Q: The target is Protein yippee-like: MSSEAYKMLVCKNCRTLLANEINIESKTFHGQSGPAVLITRVHNITVAKPTQRWMVTGCHVIRWVSCAGCKSAVGWTYVAVDDERQKYKLGKFVLETEQLEKIRPPPLVDCAVY

The starting minibinder is: QIKLTKKEKEAQKELAKEAEKLGIHDIPLEEVRGYVRAMAEGKDYEKALEDFKKYLEKVKKEIEEANQ

Modelled complex:
Amino acid sequence: MSSEAYKMLVCKNCRTLLANEINIESKTFHGQSGPAVLITRVHNITVAKPTQRWMVTGCHVIRWVSCAGCKSAVGWTYVAVDDERQKYKLGKFVLETEQLEKIRPPPLVDCAVY
Amino acid sequence: QIKLTKKEKEAQKELAKEAEKLGIHDIPLEEVRGYVRAMAEGKDYEKALEDFKKYLEKVKKEIEEANQ
Repeated sequence: MSSEAYKMLVCKNCRTLLANEINIESKTFHGQSGPAVLITRVHNITVAKPTQRWMVTGCHVIRWVSCAGCKSAVGWTYVAVDDERQKYKLGKFVLETEQLEKIRPPPLVDCAVY
Repeated sequence: QIKLTKKEKEAQKELAKEAEKLGIHDIPLEEVRGYVRAMAEGKDYEKALEDFKKYLEKVKKEIEEANQ
């Protein structure tokens, strides 16, 4: 067996699918309560209105992100930054690892060729 | 809602340098406001900076453990 499939990231509280590990861009982020990941694509979330937030690295505008299934807070997304070095974050999501559970995806269908 | 005095902004920038050295991204400033305030007041500057560096080593370990 050559490799394992990427795991799915689900809401810890209600197990709603939120992301796939393949879309994690960085694992060196830290949220309010612990480690977090920067992710390029998420699912089944709601966002709050934009709000200003200071990070150690400077002033940002973010939108808080919640699970659409249970409304648990799971992270935030970046709307604006105050430094060129931070622009890579725009439009991406931070999800706090403590709010997530990893599960294996269901098996894929093996389609036959004619 | 966070407003920083001039001395607090100077402290924030110093903390940013330390986090950048370790490649740790986007700790919310609320989590470290005690260090910022102590550094801005000046009386405990070096102690507060040293305590922040210890906090960063803890964060680095948490990230490494989460990624194993």

A: All structures and binding effects here are computed predictions, not experimental measurements.

Q: What do the binder edits A19->K and A66->S do together?

A: The mutant underperforms the starting design in silico. A19, in the first helix, grazed target V56, and A66, in the third, rested on target P35. The mutant cannot be placed reliably, so its contacts are unknown, and neither edit can be singled out.

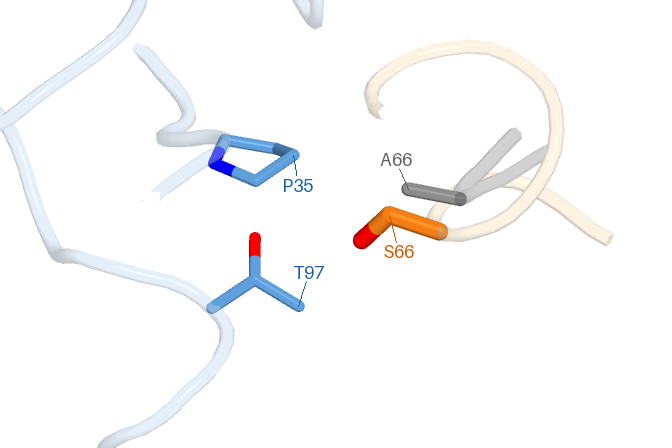
A66->S near target P35 and T97, with the old side chain gray, the new one orange and target residues blue. Dashes in these pictures mark polar contacts in a single prediction; the text goes by what most predictions agree on, which may be fewer bonds.

Q: What about L29->E, in the loop after the first helix?

A: Computed binding goes down. Leucine lay against target W54, M55 and V56. Glutamate keeps the W54 contact and backbone hydrogen bond but leaves the other two, probably because a charge suits this greasy patch poorly.

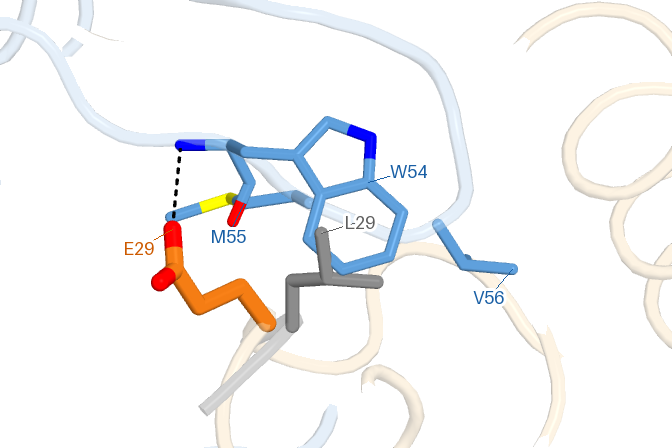
L29->E with target W54, M55 and V56.

Q: And E31->D, in the second helix?

A: Computed binding holds about level. Glutamate only brushed target Q32, and the shorter aspartate brushes G31 and Q32. Binder E30 loses its salt bridge to target R53 at no evident net cost.

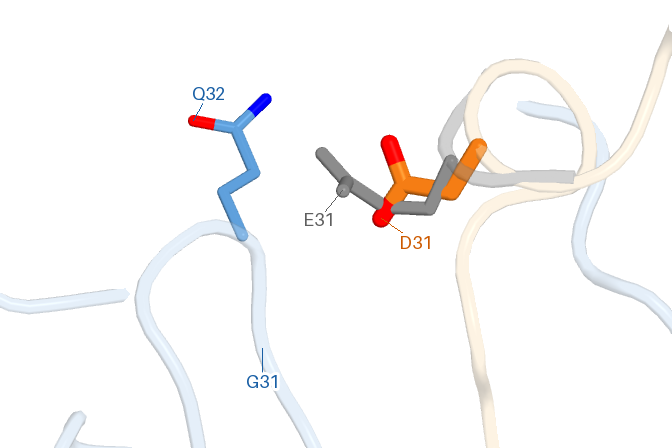
E31->D with target G31 and Q32.

Q: How does I2->Q fare with D26->A?

A: The pair performs much like the parent in silico. Near the binder's N-terminus, glutamine gives up most of isoleucine's contact with target W54. In the loop, alanine trades aspartate's contacts, including bonds to target T57, Y78 and K89, for G31 and W76. A new salt bridge from binder K9 to target D82 may help compensate.

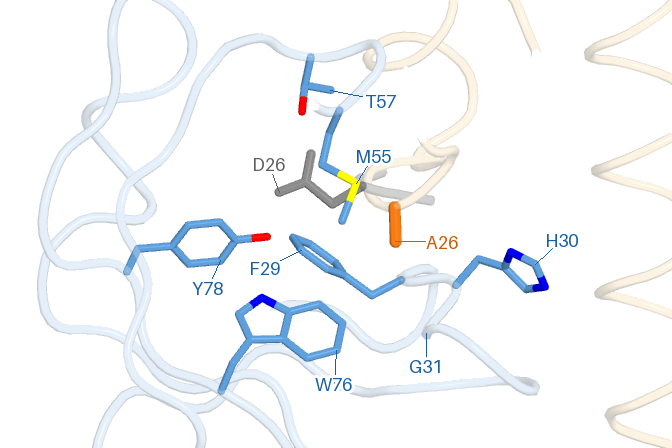
D26->A with target F29, H30, G31, M55, T57, W76 and Y78.

Q: What happens with A16->T, in the first helix?

A: Computed binding drops sharply. Alanine sat against target V56, and the mutant has no dependable placement. The branched threonine may crowd that spot or strain the helix.

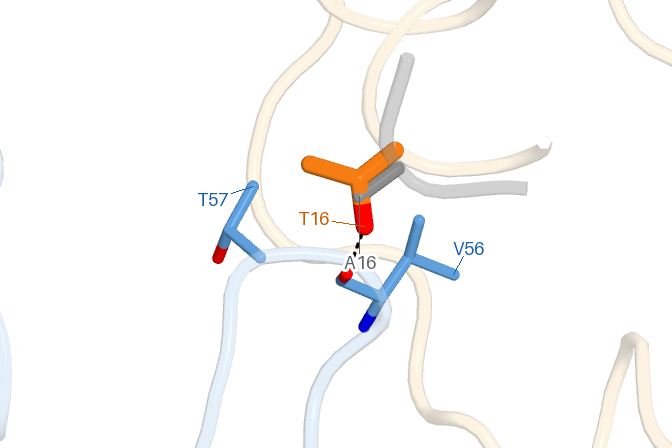
A16->T with target V56 and T57.

Q: And L29->M?

A: It underperforms the parent in silico. Methionine retains target W54 but loses leucine's contacts with M55 and V56, although binder Q12 and V32 now lean on V56. Being hydrophobic is apparently not enough; shape seems to matter too.

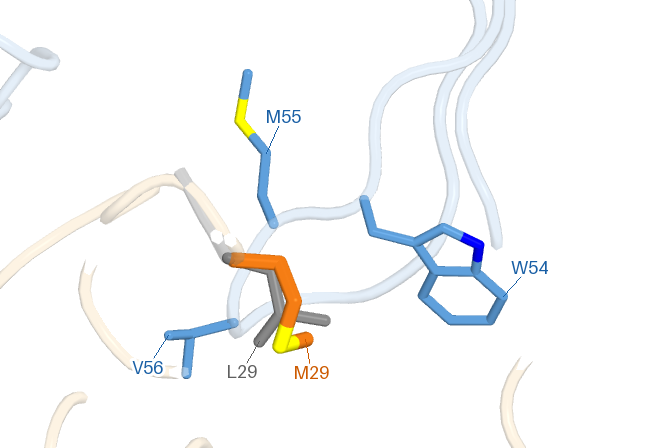
L29->M with target W54, M55 and V56.

Q: What does E30->I do, in the second helix?

A: Computed binding falls. Glutamate formed a salt bridge with target R53, whereas isoleucine finds no lasting partner. Binder I2 and L4 also lose interactions with target W54, so the cost may reach beyond the charge pair.

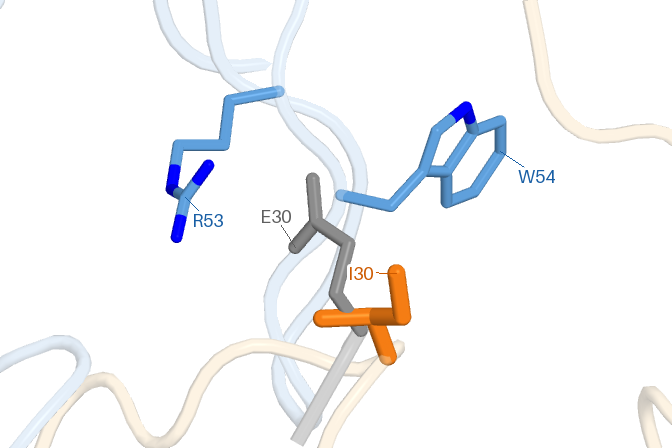
E30->I with target R53 and W54.

Q: And E31->K?

A: This mutant outperforms the parent in silico and replaces it. Where glutamate skimmed target Q32, lysine lies along it and hydrogen-bonds to the backbone of target G31 and Q32. Its long, flexible chain can offer hydrogens to backbone carbonyls, which neither acid can, and that plausibly explains the gain.

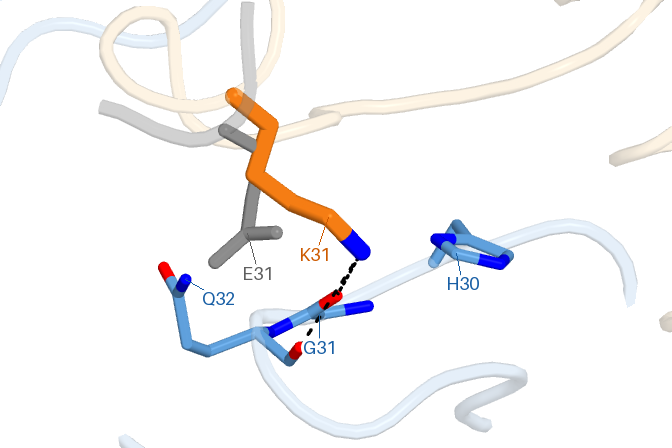
E31->K with target H30, G31 and Q32.

Q: With K31 carried forward, what do L15->F and H25->I do?

A: Computed binding goes down steeply. Position 15, in the first helix, only grazes target V56 either way. In the loop, isoleucine keeps histidine's backbone bonds to target T28 and H30 and its contact with F29, but no longer nestles against T28. Such small changes don't explain the drop or show which edit causes it.

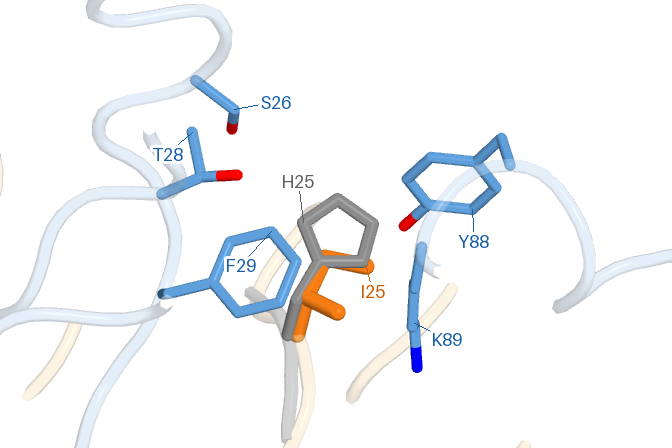
H25->I with target S26, T28, F29, Y88 and K89.

Q: How about L29->H?

A: In silico, it underperforms by a wide margin. Histidine holds target W54 but loses M55 and V56, suggesting that its polar ring fits poorly. Backbone atoms of target V56 and G31 also lose their hydrogen bonds to binder Q12 and K31, respectively.

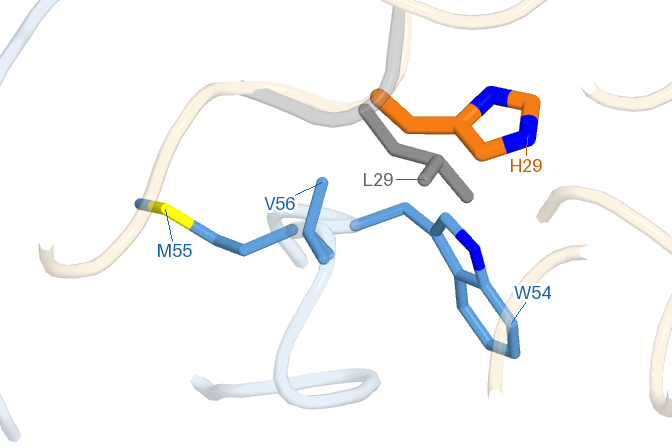
L29->H with target W54, M55 and V56.

Q: And D26->N with A66->G?

A: Together they lower computed binding. Asparagine still bonds to target Y78 and gains W76, but loses M55, the T57 hydrogen bond and, being neutral, the K89 salt bridge. Glycine lacks the methyl group that met target P35 and can loosen a helix. Either edit could be responsible.

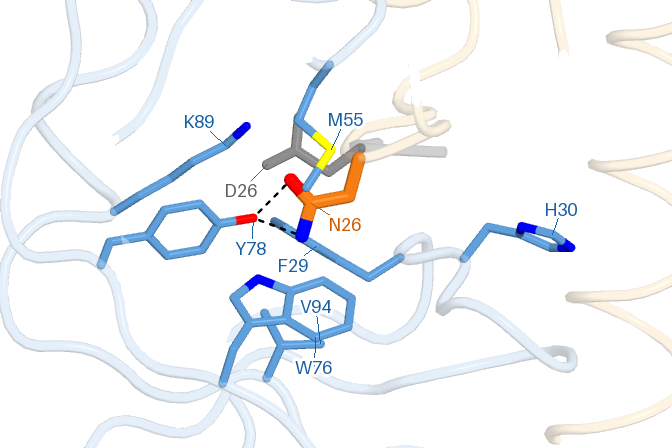
D26->N with target F29, H30, M55, W76, Y78, K89 and V94.

Q: What about L29->R?

A: Computed binding plunges. Leucine covered target W54, M55 and V56, while the arginine mutant's position on the target is uncertain. A long, charged side chain is probably hard to accommodate on that patch.

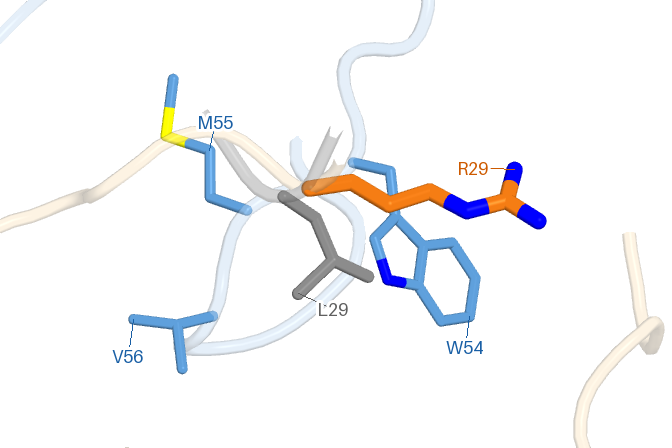
L29->R with target W54, M55 and V56.

Q: And Q1->H, at the binder's N-terminus?

A: The mutant matches the parent in silico, or nearly so. Glutamine had only a glancing contact with target Q52, and histidine makes no persistent one, so there was probably little to lose.

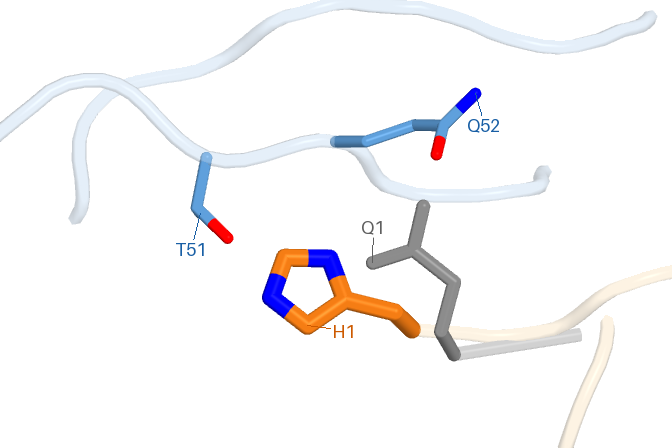
Q1->H with target T51 and Q52.

Q: What does H25->D do?

A: Computed binding goes up greatly, and this mutant becomes the parent. Histidine lay against target T28 and F29. Aspartate keeps F29 and the backbone bond to T28, while adding hydrogen bonds to target S26, T28 and Y88, plus one involving backbone with K89. The backbone bond to target H30 passes to binder D26. A compact carboxylate appears well suited to accepting bonds from this cluster of hydroxyl groups.

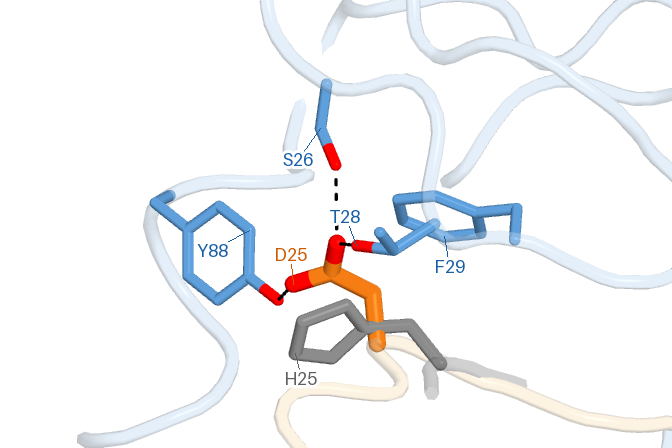
H25->D with target S26, T28, F29 and Y88.

Q: On the parent with D25 and K31, how do I63->R and N67->S fare?

A: They underperform heavily in silico. Both lie in the third helix. Isoleucine touched target T28 and H30, but arginine keeps only T28, and serine loses asparagine's contact with target K27. Binder D25 also loses its backbone bond to T28. The helix may help brace this target loop, though the two edits can't be separated.

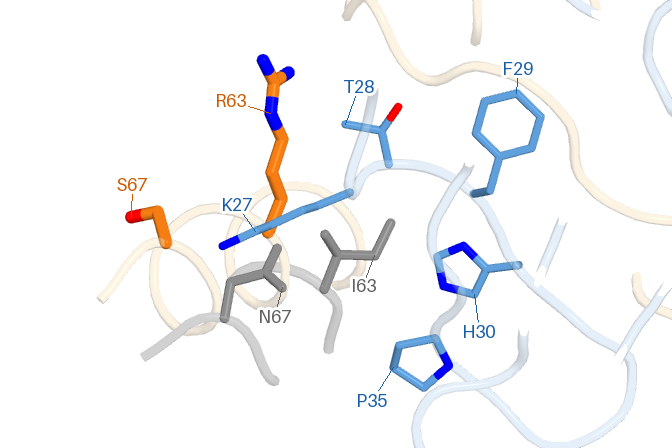
I63->R and N67->S with target K27, T28, F29, H30 and P35.

Q: And L29->Y?

A: Computed binding is essentially unchanged, so the parent stays. Tyrosine keeps leucine's contacts with target W54 and M55, while V56 is taken up by binder V32. It alone among the single replacements here is seen to retain M55, which may be why it is tolerated, though its parent also differs.

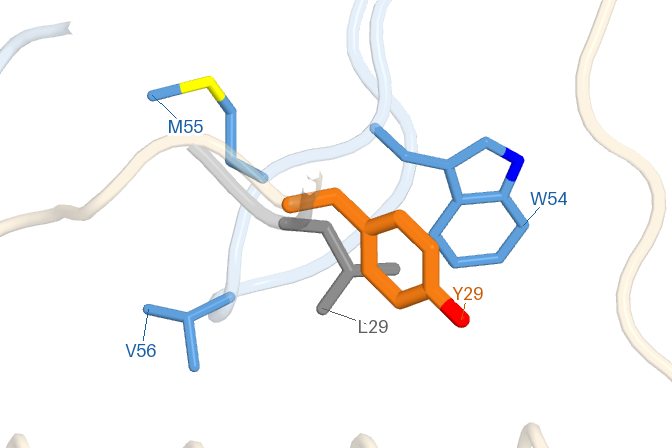
L29->Y with target W54, M55 and V56.

Q: What about Q12->L, in the first helix?

A: It comes out about even in silico. Leucine keeps the contact with target W54 and swaps glutamine's hydrogen bond to the V56 backbone for nonpolar contact with that residue. Binder L29 loses target M55 and V56, but binder P28 and V32 pick them up, so the changes may cancel.

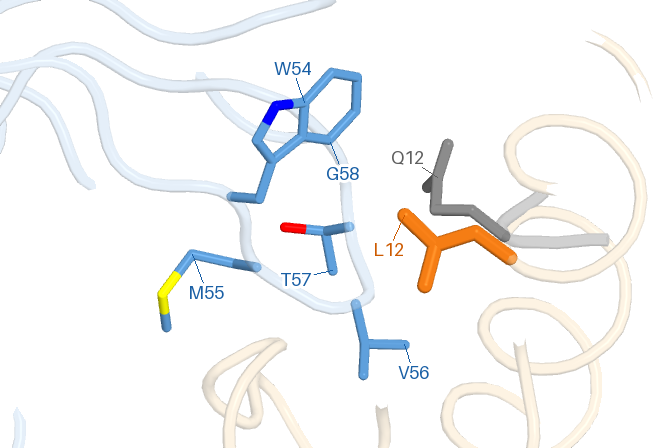
Q12->L with target W54, M55, V56, T57 and G58.

Q: And P28->M together with L29->Y?

A: The pair outperforms the parent in silico and is kept. Proline touched target G31 and R53. Methionine leaves R53 and reaches target Q32, M55, I62, W64 and W76, a largely hydrophobic pocket suited to its flexible chain. It also forms a backbone bond with target H30, plausibly through the amide hydrogen that proline lacks. Y29 now meets only target V56, giving up the backbone bond to W54. Since L29->Y alone was neutral, the gain probably comes from methionine, perhaps in concert with tyrosine.

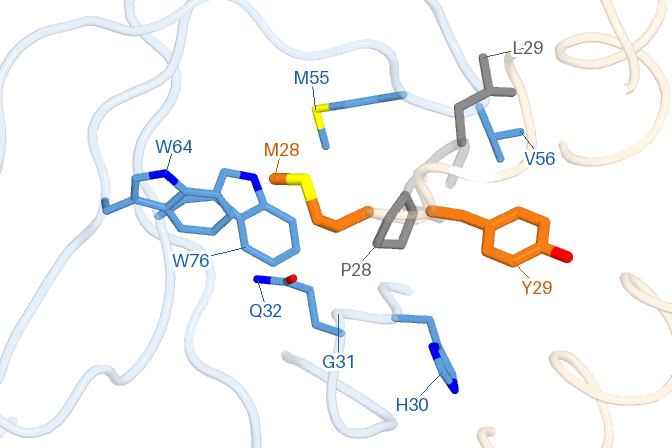
P28->M and L29->Y with target H30, G31, Q32, M55, V56, W64 and W76.

Q: Which design is best overall?

A: The one carrying H25->D, P28->M, L29->Y and E31->K. It far outperforms the starting design in silico, with a confidently predicted interface. Its sequence is: QIKLTKKEKEAQKELAKEAEKLGIDDIMYEKVRGYVRAMAEGKDYEKALEDFKKYLEKVKKEIEEANQ

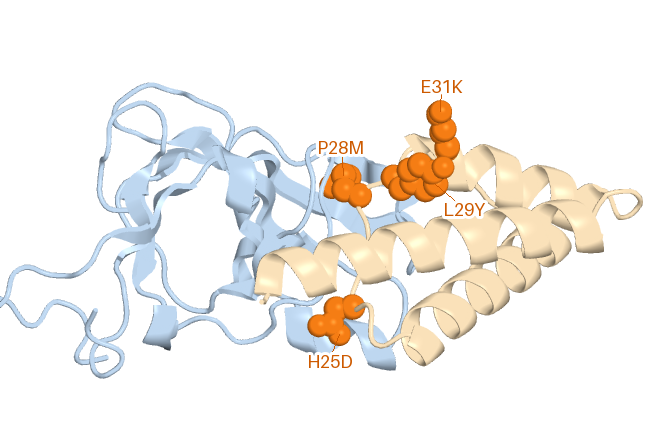
The final complex, with the target pale blue, the binder pale orange and side chains that differ from the start as orange spheres.

Q: What does this target want from a binder?

A: The predictions favor a loop at binder positions 25 to 29 that bonds to the target's backbone at T28, H30 and V56. They favor aspartate at 25 for the hydroxyls of target S26, T28 and Y88, and methionine at 28, tested only alongside Y29, for the pocket of target M55, I62, W64 and W76. Binder D26 pairs with target K89, though it may be replaceable.

At binder position 29, leucine or tyrosine suits the target's W54 to V56 patch, while glutamate, methionine, histidine and arginine lower computed binding. In the second helix, the predictions prefer glutamate to isoleucine at 30, facing target R53, and lysine to an acid at 31, near the backbone of target G31 and Q32.

Binder position 16 appears to need a small side chain such as alanine, and threonine is best avoided. Keeping binder I63, A66 and N67 against the target's K27 to P35 stretch also looks prudent, although that evidence comes only from paired edits. Binder positions 1 and 12 tolerate the changes tried.